Student: The target is an archaeal winged helix-turn-helix transcriptional regulator: MKSHSVKRGENRDREILKYLAEQDWPVTTEMVAEKLGVSWNTAQTRLYKLMAEGKVRGRRVGRQNQWILSKNAKVDI

The starting nanobody is: EVQLLESGGGLVQPGGSLRLSCAASGRTSSIEAMGWFRQAPGKGREFVATINWSGGSAYYGDSVKGRFTISRDNSKNTAYLQMNSLRAEDTAVYYCAAAAVDVDSSDESEIYIYWGQGTQVTVSS

Computed backbone of the complex, before any changes:
Amino acid sequence: MKSHSVKRGENRDREILKYLAEQDWPVTTEMVAEKLGVSWNTAQTRLYKLMAEGKVRGRRVGRQNQWILSKNAKVDI
Amino acid sequence: EVQLLESGGGLVQPGGSLRLSCAASGRTSSIEAMGWFRQAPGKGREFVATINWSGGSAYYGDSVKGRFTISRDNSKNTAYLQMNSLRAEDTAVYYCAAAAVDVDSSDESEIYIYWGQGTQVTVSS
């Protein structure tokens, strides 16, 4: 749900989650940064925050982290 | 596998300061980030701060920005939370968290969150 009163940081987090929800494949931190128009470091710190909140999952593939939505959002499978 | 042990909690007056420590043990070379969350009585767990293990980039929750500072000491595998200008609403159990790679995978490794058992911070006059 978008809200015009949402603080900028929270809007960025929601934007990441929406982007991940639209993808069929895991995305890298670089892809998130490019999609949001933010630095790699900004994308990385936000993705780790979201992961600690249980909203995303990450995997290490080679030297890159890949991210997907956690299946616990509205699905208990 | 990573184990986390928090310390440094206690009772402090409003306006005071505390420094929390979170010492990691086990497979600490697999840690990619550490952070702090807190839970006040009757509330959900709230994000406080996180720091990337490489490069040291940090991100803070809005309620603590400007008052709290997260840092790490690579030689001790320890993250710290310096809490200044403490308020009654900062009263909570503070939990350390670490994001670490699951090393039992071959070419693809899961990243997991590990949690400490928590340390109580009480801000009261």

Tutor: All structures here, and all verdicts on whether binding rises, falls or holds, are computed rather than measured.

Student: Numbering sequentially along each chain, what do the nanobody's CDR3 edits Asp107Tyr and Tyr112Val do?

Tutor: The starting design has no reliable pose, so the old contacts are unknown. The mutant ranks about the same and is set aside. Tyr107 finds no lasting contact, and Val112 only grazes target Met51.

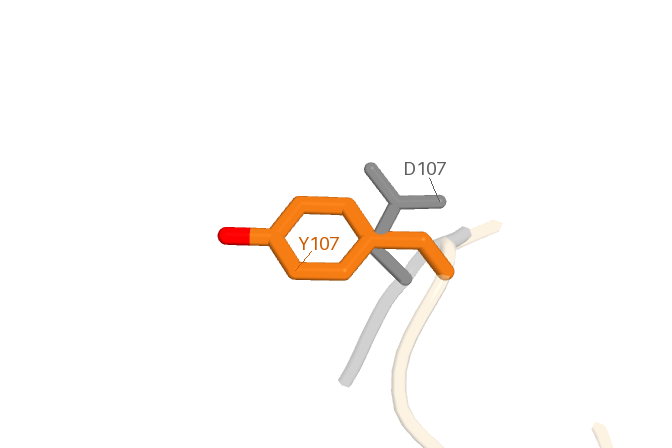
Asp107Tyr, with no target residue near enough to draw; close-ups show old side chains gray, new ones orange and target residues blue. Dashes in these pictures mark polar contacts in a single prediction; a bond that most other predictions lack is treated as absent in the text.

Student: What about Ala33Leu, Ser57Arg and Ser109Phe, one in each CDR?

Tutor: Again, the old contacts are unknown. This mutant underperforms in silico, and without a credible pose there are no contacts to explain why.

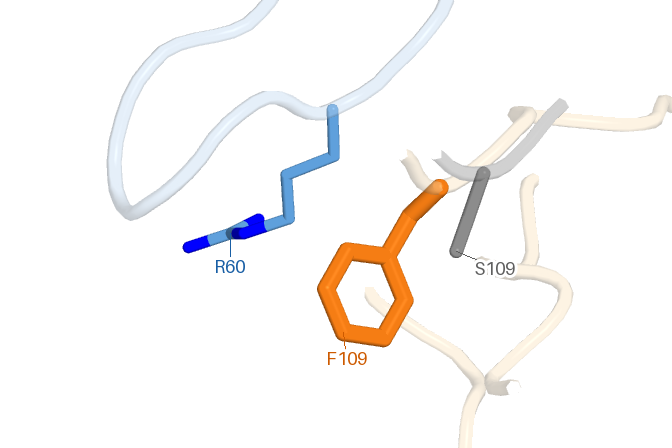
Ser109Phe with target Arg60.

Student: And Glu32Gly in CDR1, with Ala99Trp and Glu108Thr in CDR3?

Tutor: These residues also lack known partners. The mutant ranks better and becomes the parent sequence. A pose emerges: Trp99 lies against target Tyr48 and Met51 and hydrogen-bonds to the Tyr48 backbone. Gly32 brushes Tyr48, and Thr108 skims target Arg59, Arg60 and Val61. The broad indole plausibly anchors the nanobody on that helix, though the three edits share the credit.

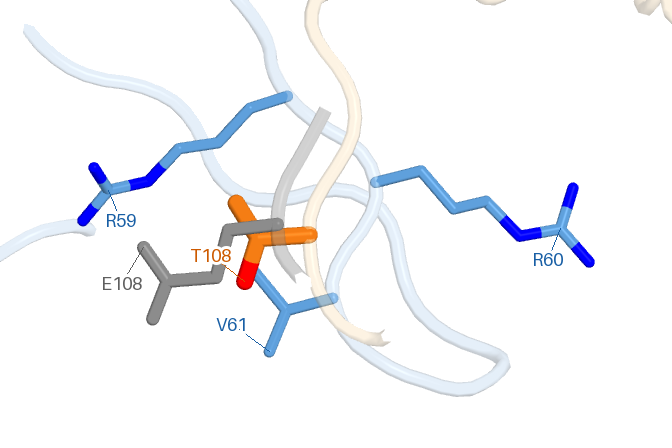
Glu108Thr with target Arg59, Arg60 and Val61.

Student: How do Ala33Ile and Glu110Trp fare?

Tutor: Ala33 rests on target Tyr48, while CDR3's Glu110 lightly touches target Gly58 and Arg59. The pair ranks worse. Ile33 still meets Tyr48 and Trp110 lies along target Arg57, Gly58 and Arg59, but the pose moves, perhaps to accommodate the extra bulk.

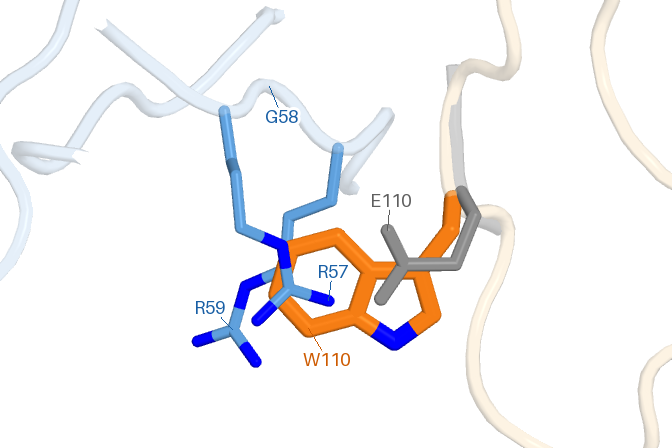
Glu110Trp with target Arg57, Gly58 and Arg59.

Student: Suppose we take Ser57Glu and Tyr59Arg in CDR2, plus Ile111Ser in CDR3.

Tutor: Ser57 hydrogen-bonds to target Asn41; Tyr59 does so to target Thr42 and also contacts Thr45. Ile111 nestles among target Met51, Gly58, Arg59, Asn65 and Trp67, its backbone bonded to Gly58's. The mutant ranks far worse, with no dependable pose. Serine probably cannot fill that partly hydrophobic pocket, although the new CDR2 charges may also hurt.

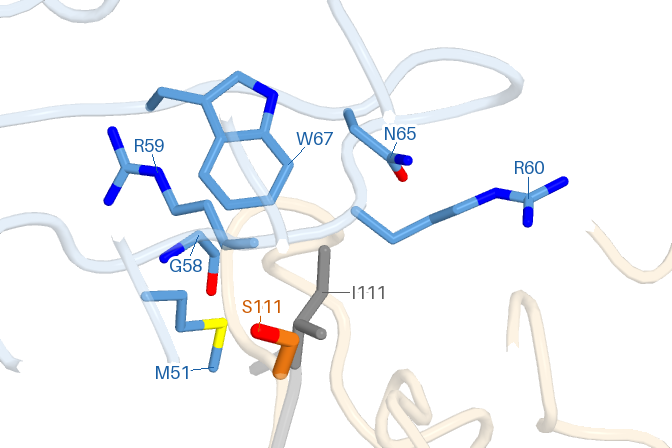
Ile111Ser, overlaid on the parent's pose, with target Met51, Gly58, Arg59, Arg60, Asn65 and Trp67.

Student: What happens with Ala33Ser, Asp107Asn and Ile111Trp?

Tutor: Ala33 sits on target Tyr48, Asp107 shares a backbone hydrogen bond with target Gly62, and Ile111 occupies its pocket. The mutant underperforms badly in silico, and no clear pose remains. Tryptophan may be too large where serine seemed too small, but neither is tested alone.

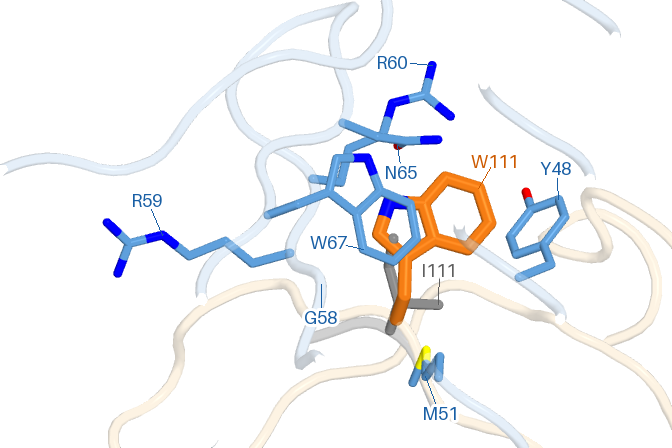
Ile111Trp, overlaid on the parent's pose, with target Tyr48, Met51, Gly58, Arg59, Arg60, Asn65 and Trp67.

Student: And Tyr112Val with Ile113Val, further along CDR3?

Tutor: Tyr112 grazes target Met51, and Ile113 leans on target Met51 and Ala52. The mutant outperforms the parent sequence in silico and replaces it. Both valines touch Met51 only lightly, as Val113 does Ala52, so the contacts don't explain the gain.

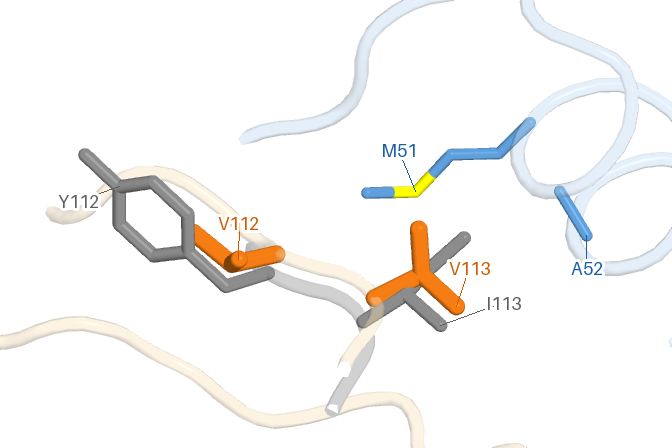
Ile113Val and Tyr112Val with target Met51 and Ala52.

Student: What do Val101Leu and Asp104Val do in that loop?

Tutor: Val101 lies against target Arg60; Asp104 has no stable partner. This one ranks better, and both edits are carried forward. Leu101 stays on Arg60, while Val104 makes no lasting contact. Leucine may cover the arginine's hydrocarbon stem more fully, though losing the aspartate could also matter.

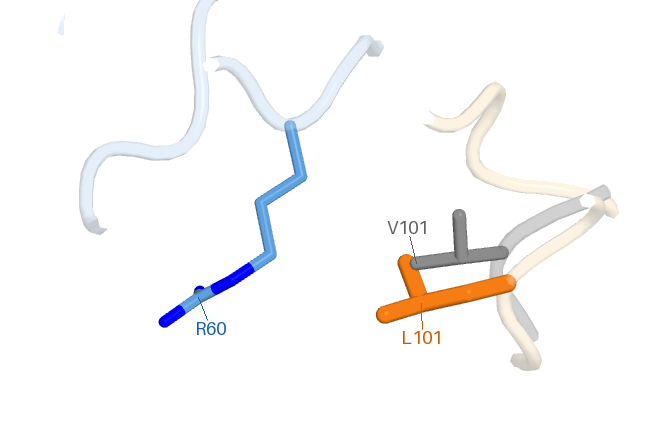
Val101Leu with target Arg60.

Student: How about Gly55Ser in CDR2 and Ser106Arg in CDR3?

Tutor: Neither old residue steadily touches the target. The ranking hardly moves, so the parent sequence stays. The replacements make no steady contact either, which probably explains the tolerance.

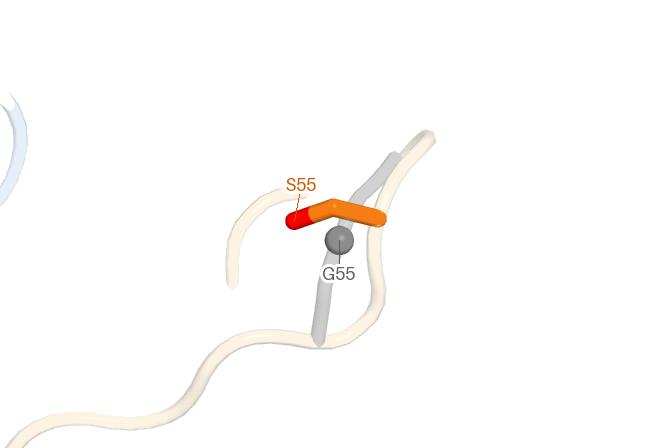
Gly55Ser, with no target residue close enough to draw.

Student: And Gly55Ser and Ser106Arg together with Asp102Ala?

Tutor: CDR3's Asp102 likewise lacks a regular partner. The mutant ranks level with the parent sequence and is not kept. None of the new residues engages the target. The nanobody's Glu110 gains a salt bridge to target Arg57, without an evident net benefit.

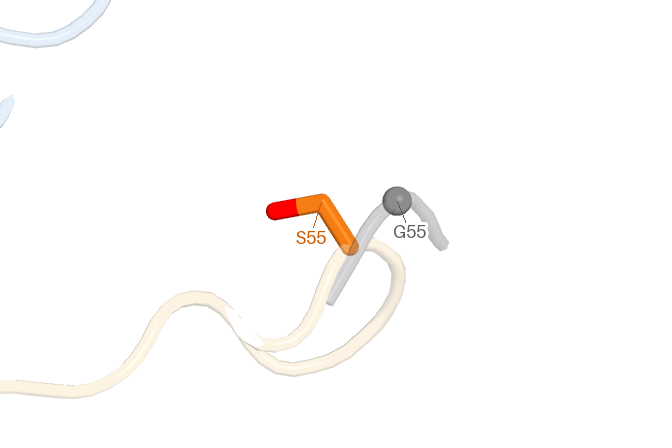
Gly55Ser, with no target residue within drawing range.

Student: What comes of Ser109Gln and Val113Thr?

Tutor: Ser109 pairs backbone to backbone with target Arg60, and Val113 now rests on target Met51. In silico, the mutant underperforms. Gln109 keeps the backbone bond, Thr113 contacts target Ala52 instead, and the nanobody's Thr50 meets target Thr45. Threonine's hydroxyl may suit the greasy methionine poorly, or glutamine may crowd the paired strands.

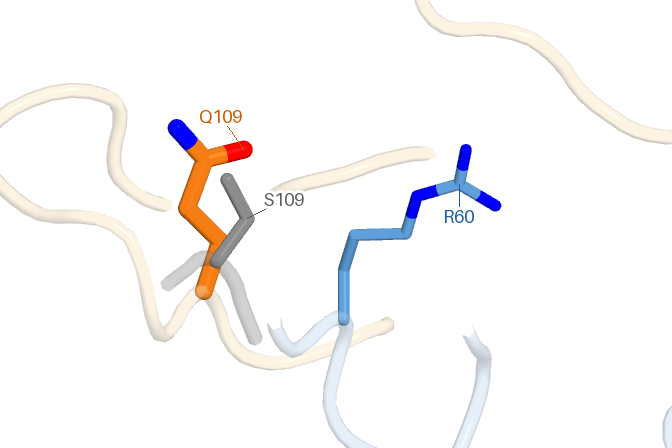
Ser109Gln with target Arg60.

Student: What about Gly32Leu, Tyr59Thr and Asp107Tyr?

Tutor: Gly32 skims target Tyr48, Tyr59 covers target Asn41, Thr42 and Thr45, and Asp107 bonds to target Gly62 through the backbone. The mutant ranks about equally, leaving the parent sequence in place. Leu32 brushes target Tyr48 and Arg60, Thr59 retains only Thr45, and Tyr107 preserves the bond, which needs no particular side chain. Tyr59's ring seems dispensable, unless the other edits compensate.

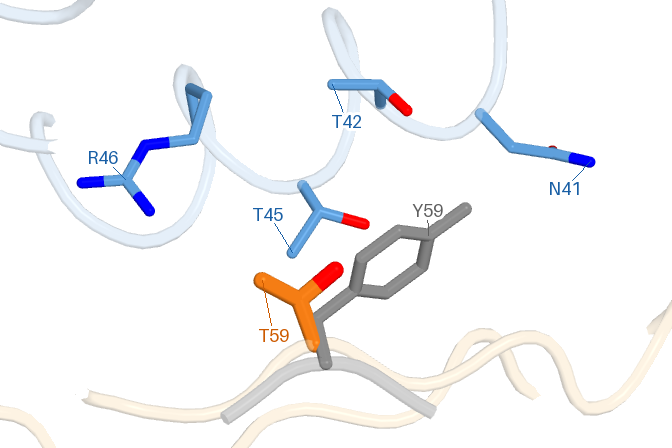
Tyr59Thr with target Asn41, Thr42, Thr45 and Arg46.

Student: And Tyr59Thr alongside Asn52Asp and Trp99Asp?

Tutor: Tyr59 has those same partners, and CDR2's Asn52 lightly touches target Asn41, Thr45 and Tyr48. Trp99 lies on target Tyr48 and Ala52, bonded to the Tyr48 backbone. This mutant ranks far worse and has no trustworthy pose. Since Tyr59Thr was tolerated before, suspicion falls on the aspartates, especially Asp99, which offers neither the indole's surface nor its hydrogen-bond donor.

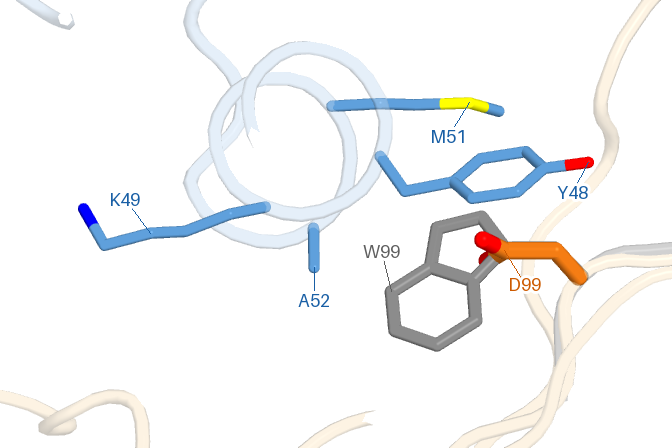
Trp99Asp, overlaid on the parent's pose, with target Tyr48, Lys49, Met51 and Ala52.

Student: How does Ala33Ser do with Ser109Asn?

Tutor: Ala33 contacts target Tyr48, and Ser109 has its backbone bond to target Arg60. The result ranks worse, although both contacts survive. Perhaps both sites are too snug for larger side chains, but the contacts alone don't settle it.

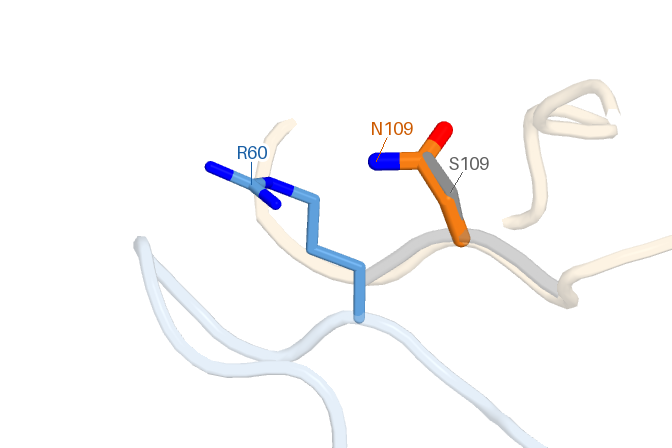
Ser109Asn with target Arg60.

Student: What about just Gly55Ser and Asp102Ala?

Tutor: Neither original residue holds on to the target. The mutant performs much like the parent sequence in silico and is left aside. Ser55 and Ala102 also lack steady contacts, suggesting that these positions contribute little.

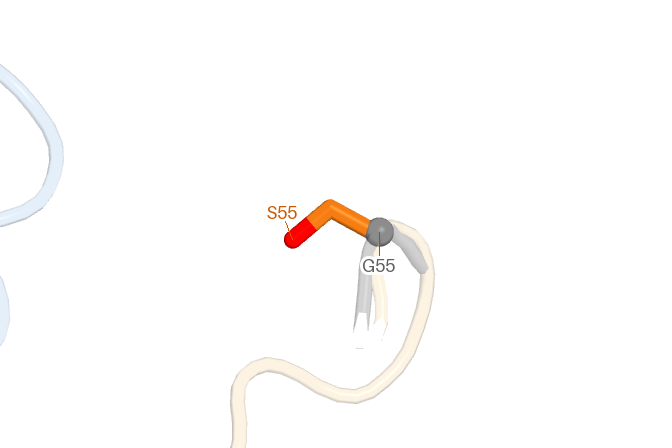
Gly55Ser, with no target residue near enough to show.

Student: And Leu101Tyr with Ser109Thr?

Tutor: Both old residues meet target Arg60, Leu101 by packing and Ser109 through its backbone. The mutant underperforms by a wide margin in silico. Yet Tyr101 keeps the packing and adds a hydrogen bond to Arg60, and Thr109 retains the backbone bond. A ring and a branched side chain might crowd that arginine; an extra hydrogen bond doesn't guarantee stronger predicted binding.

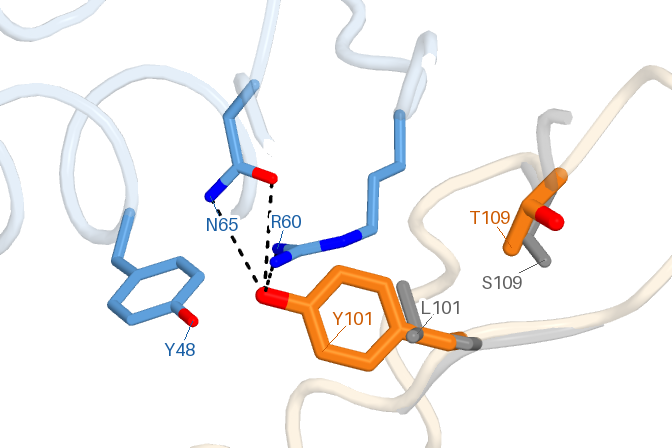
Leu101Tyr and Ser109Thr with target Tyr48, Arg60 and Asn65.

Student: Which design comes out on top?

Tutor: The one carrying Glu32Gly, Ala99Trp, Val101Leu, Asp104Val, Glu108Thr, Tyr112Val and Ile113Val. It ranks far better than the start, with a confidently predicted interface.

Its sequence is: EVQLLESGGGLVQPGGSLRLSCAASGRTSSIGAMGWFRQAPGKGREFVATINWSGGSAYYGDSVKGRFTISRDNSKNTAYLQMNSLRAEDTAVYYCAAWALDVVSSDTSEIVVYWGQGTQVTVSS

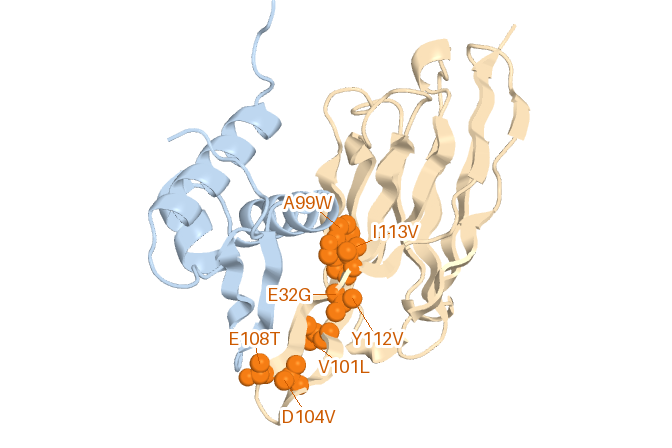
The whole final complex, target pale blue and nanobody pale orange, with side chains that differ from the start as orange spheres.

Student: So what does this target want from a binder?

Tutor: The predictions favor nonpolar coverage of the target helix bearing Tyr48, Met51 and Ala52. The nanobody supplies a large aromatic hydrogen-bond donor at Trp99, a small side chain at Ala33 and a compact hydrophobic one at Val113. Its framework residues Phe37, Phe47 and Trp115 add packing around target Lys49 and Ala52.

They also favor CDR3 running along the neighboring strand and loop, with the backbones of Asp107, Ser109 and Ile111 bonded to target Gly62, Arg60 and Gly58, respectively. Nanobody position 109 appears to prefer small serine, 111 a medium hydrophobic side chain for the pocket by target Met51 and Trp67, and 101 an aliphatic one against target Arg60. Nanobody positions 55, 102 and 106 look permissive, as do the side chains at 59 and 107.

Because edits came in groups, the cautions are inferences: avoid enlarging nanobody positions 33 and 109, putting an acid at 99, a ring at 101 or a polar group at 113, and making 111 much smaller or larger.